Mutations in a nanobody directed at a cupin domain

Target, a cupin domain-containing protein from Reichenbachiellaceae: MEVIRSIKSELIDSNRPIAKAIHKTDCGSTMCIGFNREMKLNEHVTHKPTTLLVLYGSIIYSEKAKTLQLDQLDQYKIPISMPHTVEAREDSMILLMQG

Starting nanobody: QVQLQESGGGLVQAGGSLRLSCAGSGRTSGIETMAWFRQAPGKEREFVSSILFEDDSIVYRDSVKGRFTIARDNAANAVYLQMNSLKPEDTAVYYCAAAEGADLYQYWGQGTQVTVSS

The site comprised target strands bearing Lys24, Met31 and Ile33, and a loop running from Asn42 to Lys48. Residues are numbered sequentially along each chain, not by an antibody scheme. All structures and outcomes were predicted by computation, and none was checked by experiment. Each round mutated the baseline, the best nanobody up to that point.

Round 1. For leucine in place of Ser50 and arginine in place of Glu54, both in CDR2, the prediction was much weaker binding. Ser50 had hydrogen-bonded to target His47, and Glu54 had formed a salt bridge with target Lys48. The variant could not be placed reliably on the target, so neither mutation could be singled out. Both were discarded.

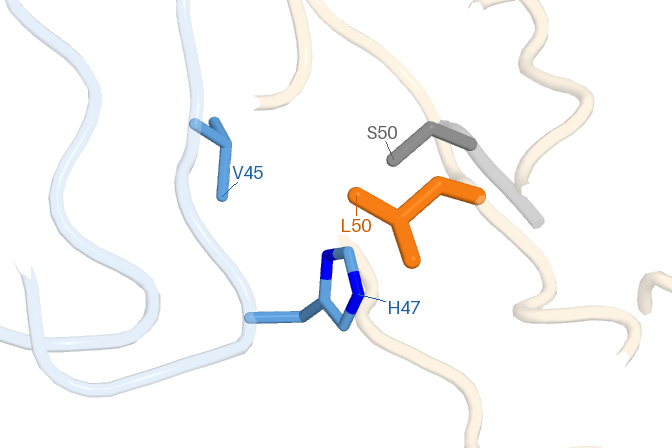
Leucine in place of Ser50 near target Val45 and His47, with the old side chain gray, the new one orange and target residues blue. Each close-up shows one of several predicted models, with close polar atoms joined by dashes; the text goes by what most predictions agree on, which may be fewer bonds.

Round 2. With methionine in place of Ala102 in CDR3, predicted affinity rose sharply. Alanine had reached only target Met31, whereas methionine also lay against Leu96, Met97 and Gln98. The long, flexible side chain probably covered nonpolar surface that a methyl group had left exposed. This variant became the baseline.

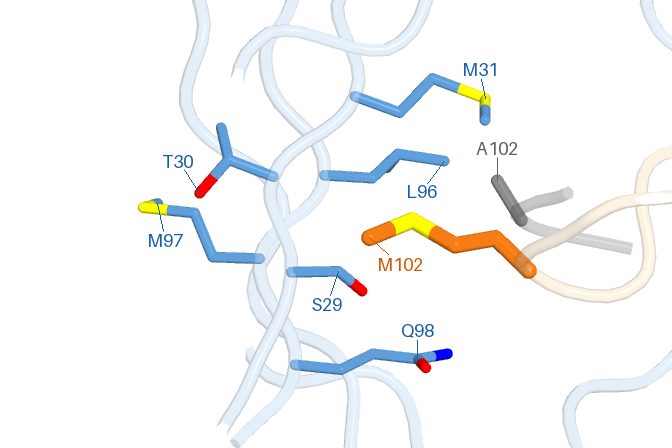
Methionine in place of Ala102, with target Met31, Leu96, Met97 and Gln98.

Round 3. Of the baseline and a variant with asparagine in place of Asp103 in CDR3, the better predicted binder was the baseline. Aspartate had rested on target Val45, Thr46 and His47 and hydrogen-bonded to the His47 backbone. Asparagine kept only the Val45 contact. A new backbone hydrogen bond between binder Ser57 and target His47 apparently did not compensate.

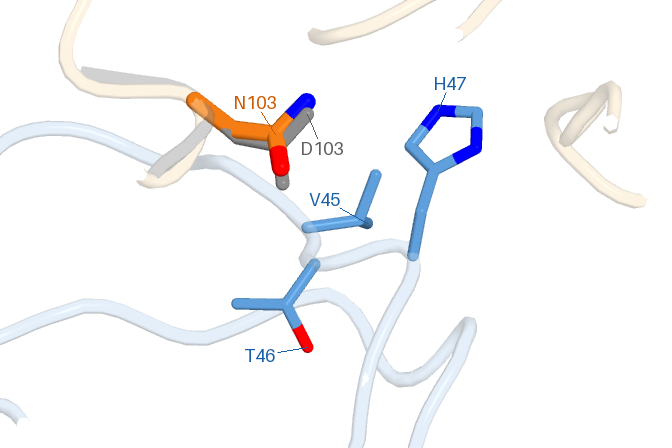
Asparagine in place of Asp103, with target Val45, Thr46 and His47.

Round 4. For tyrosine in place of Leu104 and arginine in place of Gln106, both in CDR3, the prediction was stronger binding. Tyrosine retained leucine's contacts with target Met31 and Ile33 and added Ala19. Arginine hydrogen-bonded to the Ala19 backbone, where glutamine had lacked a stable partner. Either longer side chain could have contributed, and both were carried forward.

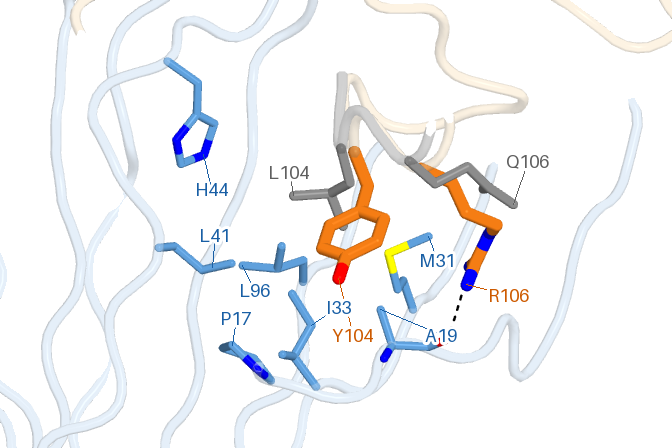
Tyrosine in place of Leu104 and arginine in place of Gln106, with target Ala19, Met31 and Ile33.

Round 5. With phenylalanine in place of Met102 and leucine in place of Tyr104, modelled affinity fell steeply. Phenylalanine touched the same target residues as methionine, but leucine lost target Ala19, and binder Glu100 lost a backbone hydrogen bond to target Lys24. A rigid ring may have fitted less well at 102, although the paired change left this uncertain. Neither mutation was kept.

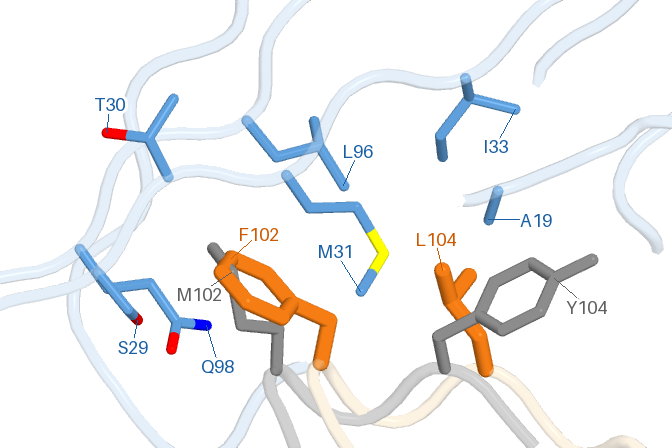
Phenylalanine in place of Met102 and leucine in place of Tyr104, with target Ala19, Met31, Leu96 and Gln98.

Round 6. Between the baseline and a variant with threonine in place of Asp103, the model favored the baseline. Threonine hydrogen-bonded to the backbone of target Val45 rather than His47 and no longer rested on Thr46 or His47. Binder Tyr104 also left target Ile33 and bonded to the Pro17 backbone, suggesting that CDR3 had shifted.

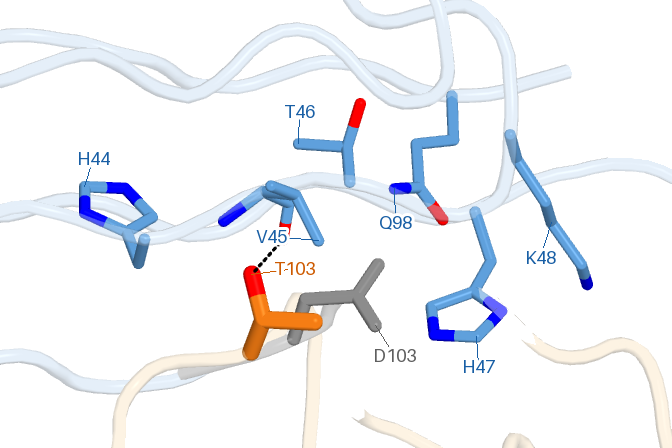
Threonine in place of Asp103, with target Val45, Thr46 and His47.

Round 7. For serine in place of Asp103, the prediction was weaker binding, and the baseline stood. Serine likewise exchanged the target His47 backbone for that of Val45, and binder Tyr104 again lost target Ile33. A small hydroxyl side chain appeared unable to reproduce the carboxylate's hold on the target loop.

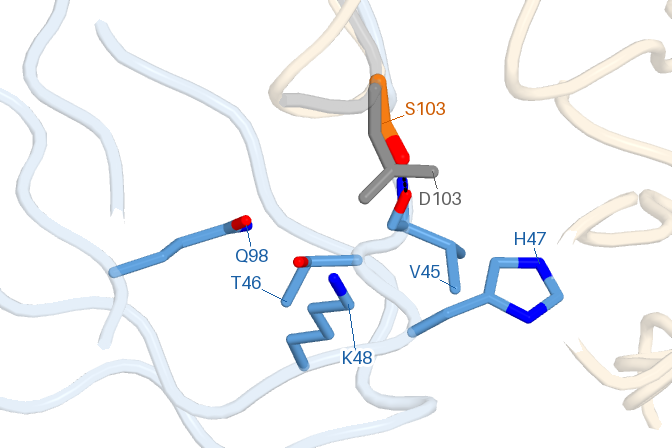
Serine in place of Asp103, with target Val45, Thr46 and His47.

Round 8. With aspartate in place of Gly101 in CDR3, computed affinity rose. Glycine had only grazed target Met31. Aspartate lay against target Lys24 and formed a salt bridge with it, so the gain probably came from placing a negative charge beside that lysine. This variant became the baseline.

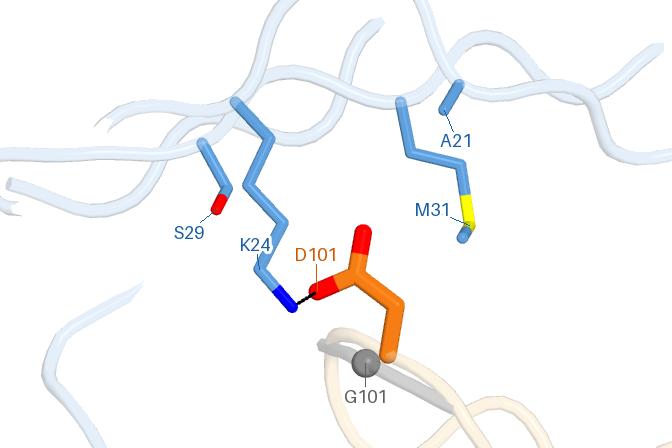
Aspartate in place of Gly101, with target Lys24 and Met31.

Round 9. Of the baseline and a variant with valine in place of Asp103, the baseline was by far the better predicted binder. Valine touched target His44 and Thr46, but its hydrocarbon side chain could not hydrogen-bond to the His47 backbone. Further away, the salt bridge between binder Asp62 and target Lys64 also disappeared.

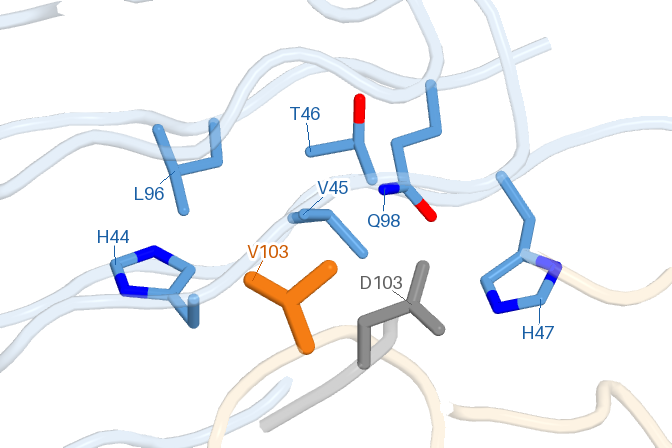
Valine in place of Asp103, with target His44, Thr46 and His47.

Round 10. For valine in place of Ile51 in CDR2, the prediction was essentially unchanged binding. Both residues made only marginal contact with target His47, so shortening the side chain probably removed little from the interface. Ile51 was retained.

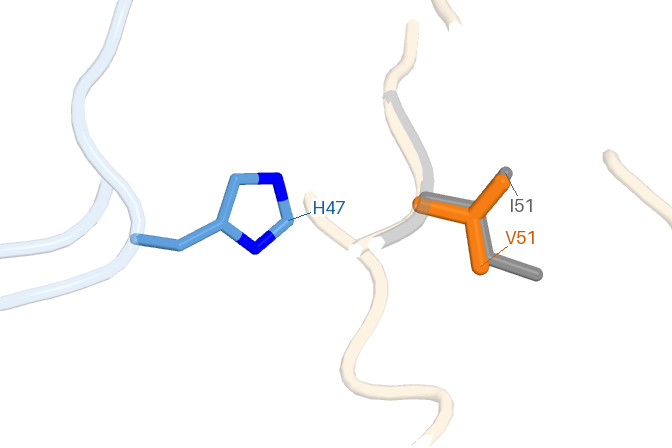
Valine in place of Ile51, with target His47.

Round 11. With asparagine in place of Leu52 in CDR2 and leucine in place of Tyr104, predicted affinity fell markedly. Asparagine still touched target His47, though with a more polar surface. Leucine gained target Leu96 but lost Ala19, and binder Arg106 lost its bond to the Ala19 backbone. The two effects could not be separated, and both mutations were dropped.

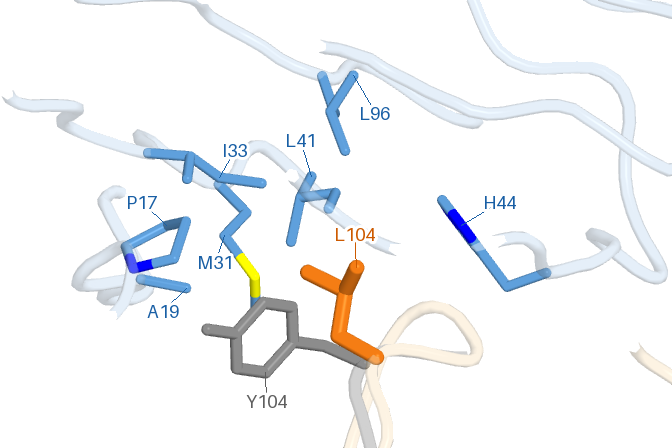
Leucine in place of Tyr104, with target Ala19, Met31, Ile33 and Leu96.

Round 12. Between the baseline and a variant with proline in place of Ile51, the baseline was expected to bind better. Contact with target His47 remained marginal, but binder Glu54 lost its salt bridge to target Lys48. Proline restricts the backbone and may have distorted CDR2, which valine would be less likely to do.

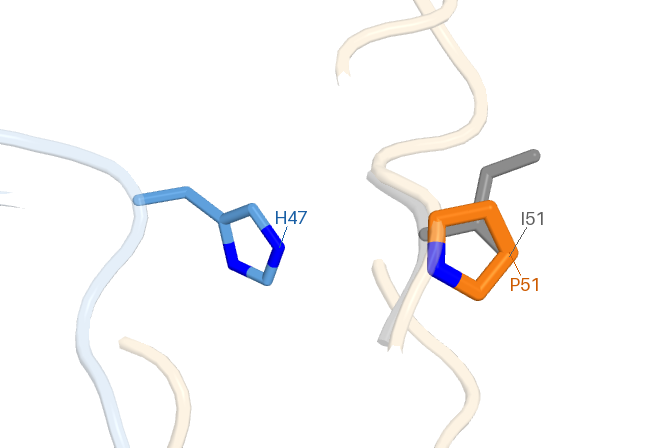
Proline in place of Ile51, with target His47.

Round 13. For phenylalanine in place of Ser50, the prediction was much weaker binding, so serine stayed. The ring lay against target Val45, Thr46 and His47 but gave up serine's hydrogen bond to His47. Binder framework residues Phe37 and Phe47 also lost their packing on target His44 and Glu43, respectively. The added bulk may have displaced the target loop.

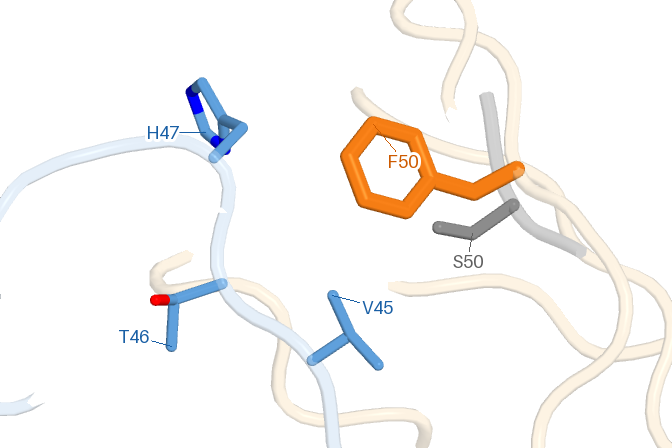
Phenylalanine in place of Ser50, with target Val45, Thr46 and His47.

Round 14. With leucine in place of Tyr104 and glutamine in place of Arg106, modelled affinity fell. Leucine still touched target Met31 and Ile33, but neither residue engaged Ala19. This reversal of round 4 supported the value of the pair without showing which member mattered more. The baseline was unchanged.

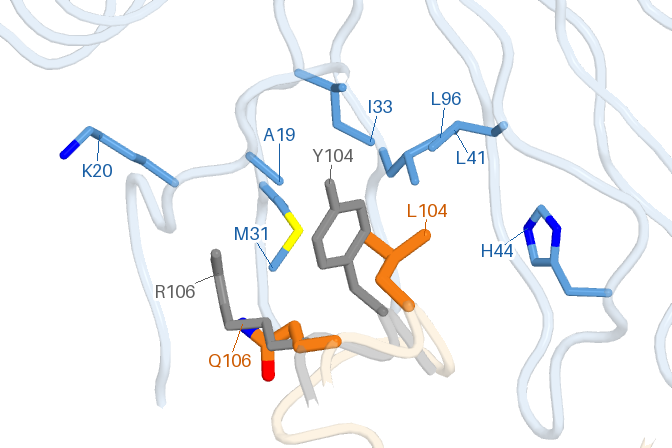
Leucine in place of Tyr104 and glutamine in place of Arg106, with target Ala19, Met31 and Ile33.

Round 15. Of the baseline and a variant with methionine in place of Glu32 in CDR1, neither was clearly the better predicted binder. Methionine gave up the salt bridge to target Lys24 and found no lasting contact. That bridge may have been dispensable because binder Asp101 also paired with the lysine. Glu32 was retained.

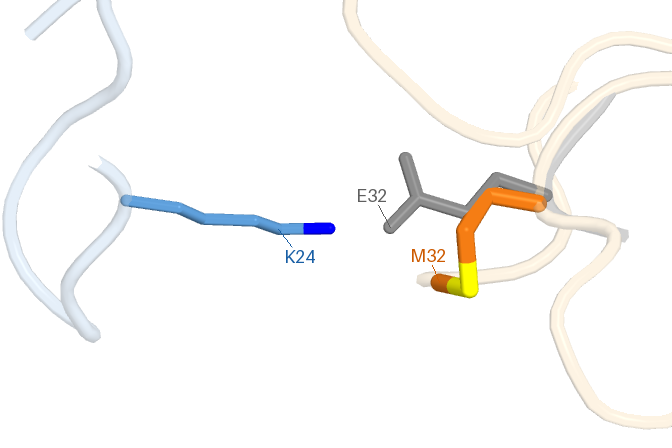
Methionine in place of Glu32, with target Lys24.

Round 16. For tyrosine in place of Val59 in CDR2 and isoleucine in place of Asp103, the prediction was much weaker binding. Tyrosine added target Pro83 to valine's contacts with Val45 and Ser81. Isoleucine left target Thr46 and His47 for Leu96 and Gln98, and binder Asp101 lost its bridge to target Lys24. Earlier rounds made the loss of Asp103 a likely cause, but Tyr59 was never tried alone. Both were discarded.

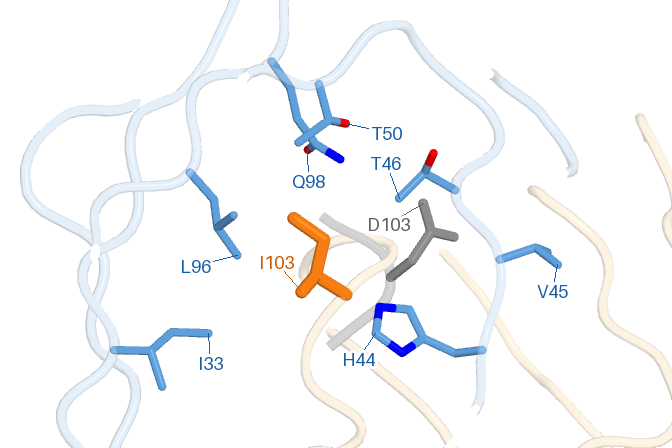
Isoleucine in place of Asp103, with target Thr46, Leu96 and Gln98.

Round 17. With lysine in place of Glu32, computed affinity held about steady, and the baseline was kept. The salt bridge to target Lys24 gave way to two neighboring positive charges. The contacts did not explain why this was tolerated, although the result agreed with round 15 in suggesting that position 32 contributed little.

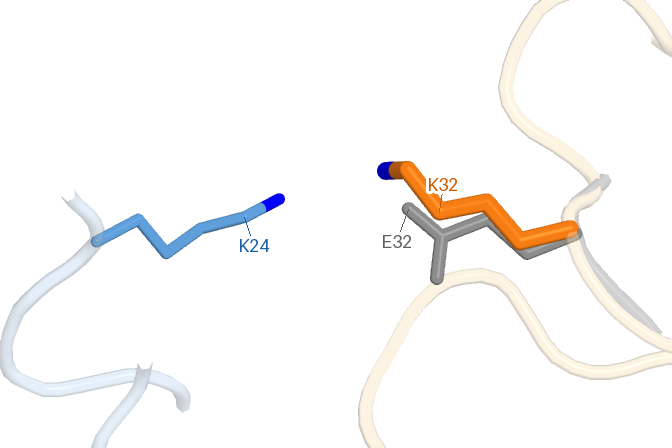
Lysine in place of Glu32, with target Lys24.

The best design was the round 8 variant, which differed from the start by Asp101, Met102, Tyr104 and Arg106, all in CDR3. It was predicted to bind far better than the starting nanobody, with a confidently modelled interface.

Final nanobody: QVQLQESGGGLVQAGGSLRLSCAGSGRTSGIETMAWFRQAPGKEREFVSSILFEDDSIVYRDSVKGRFTIARDNAANAVYLQMNSLKPEDTAVYYCAAAEDMDYYRYWGQGTQVTVSS

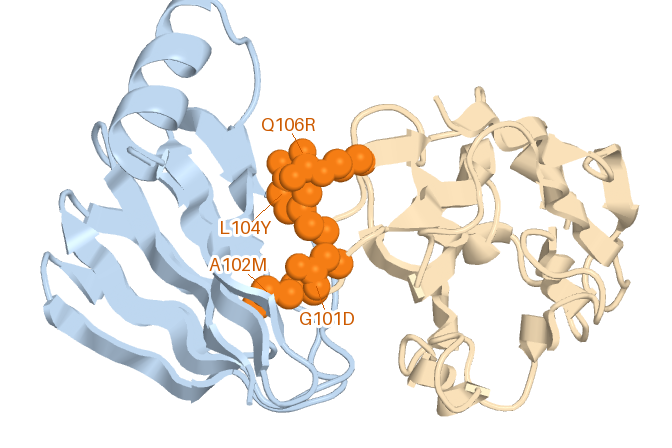
The final complex, with the target pale blue, the binder pale orange and side chains that differ from the start as orange spheres.

The predictions favored a CDR3 that spanned the target's strands and its His47 loop. It needed an acidic residue at 101 facing target Lys24, a long, flexible hydrophobic residue at 102 over target Met31 and Leu96, and aspartate at 103 bonding to the target His47 backbone. Tyr104 and Arg106 were favored as a pair that extended the interface to target Ala19. In CDR2, small, polar Ser50 suited target His47. The framework supplied packing and salt bridges, but was not varied.

The predictions argued against replacing Asp103, particularly with a hydrophobic residue, and against bulk at 50 or proline at 51. Every variant that restored Leu104 also fared worse, though always alongside another mutation. Valine at 51, and methionine or lysine at 32, made little predicted difference.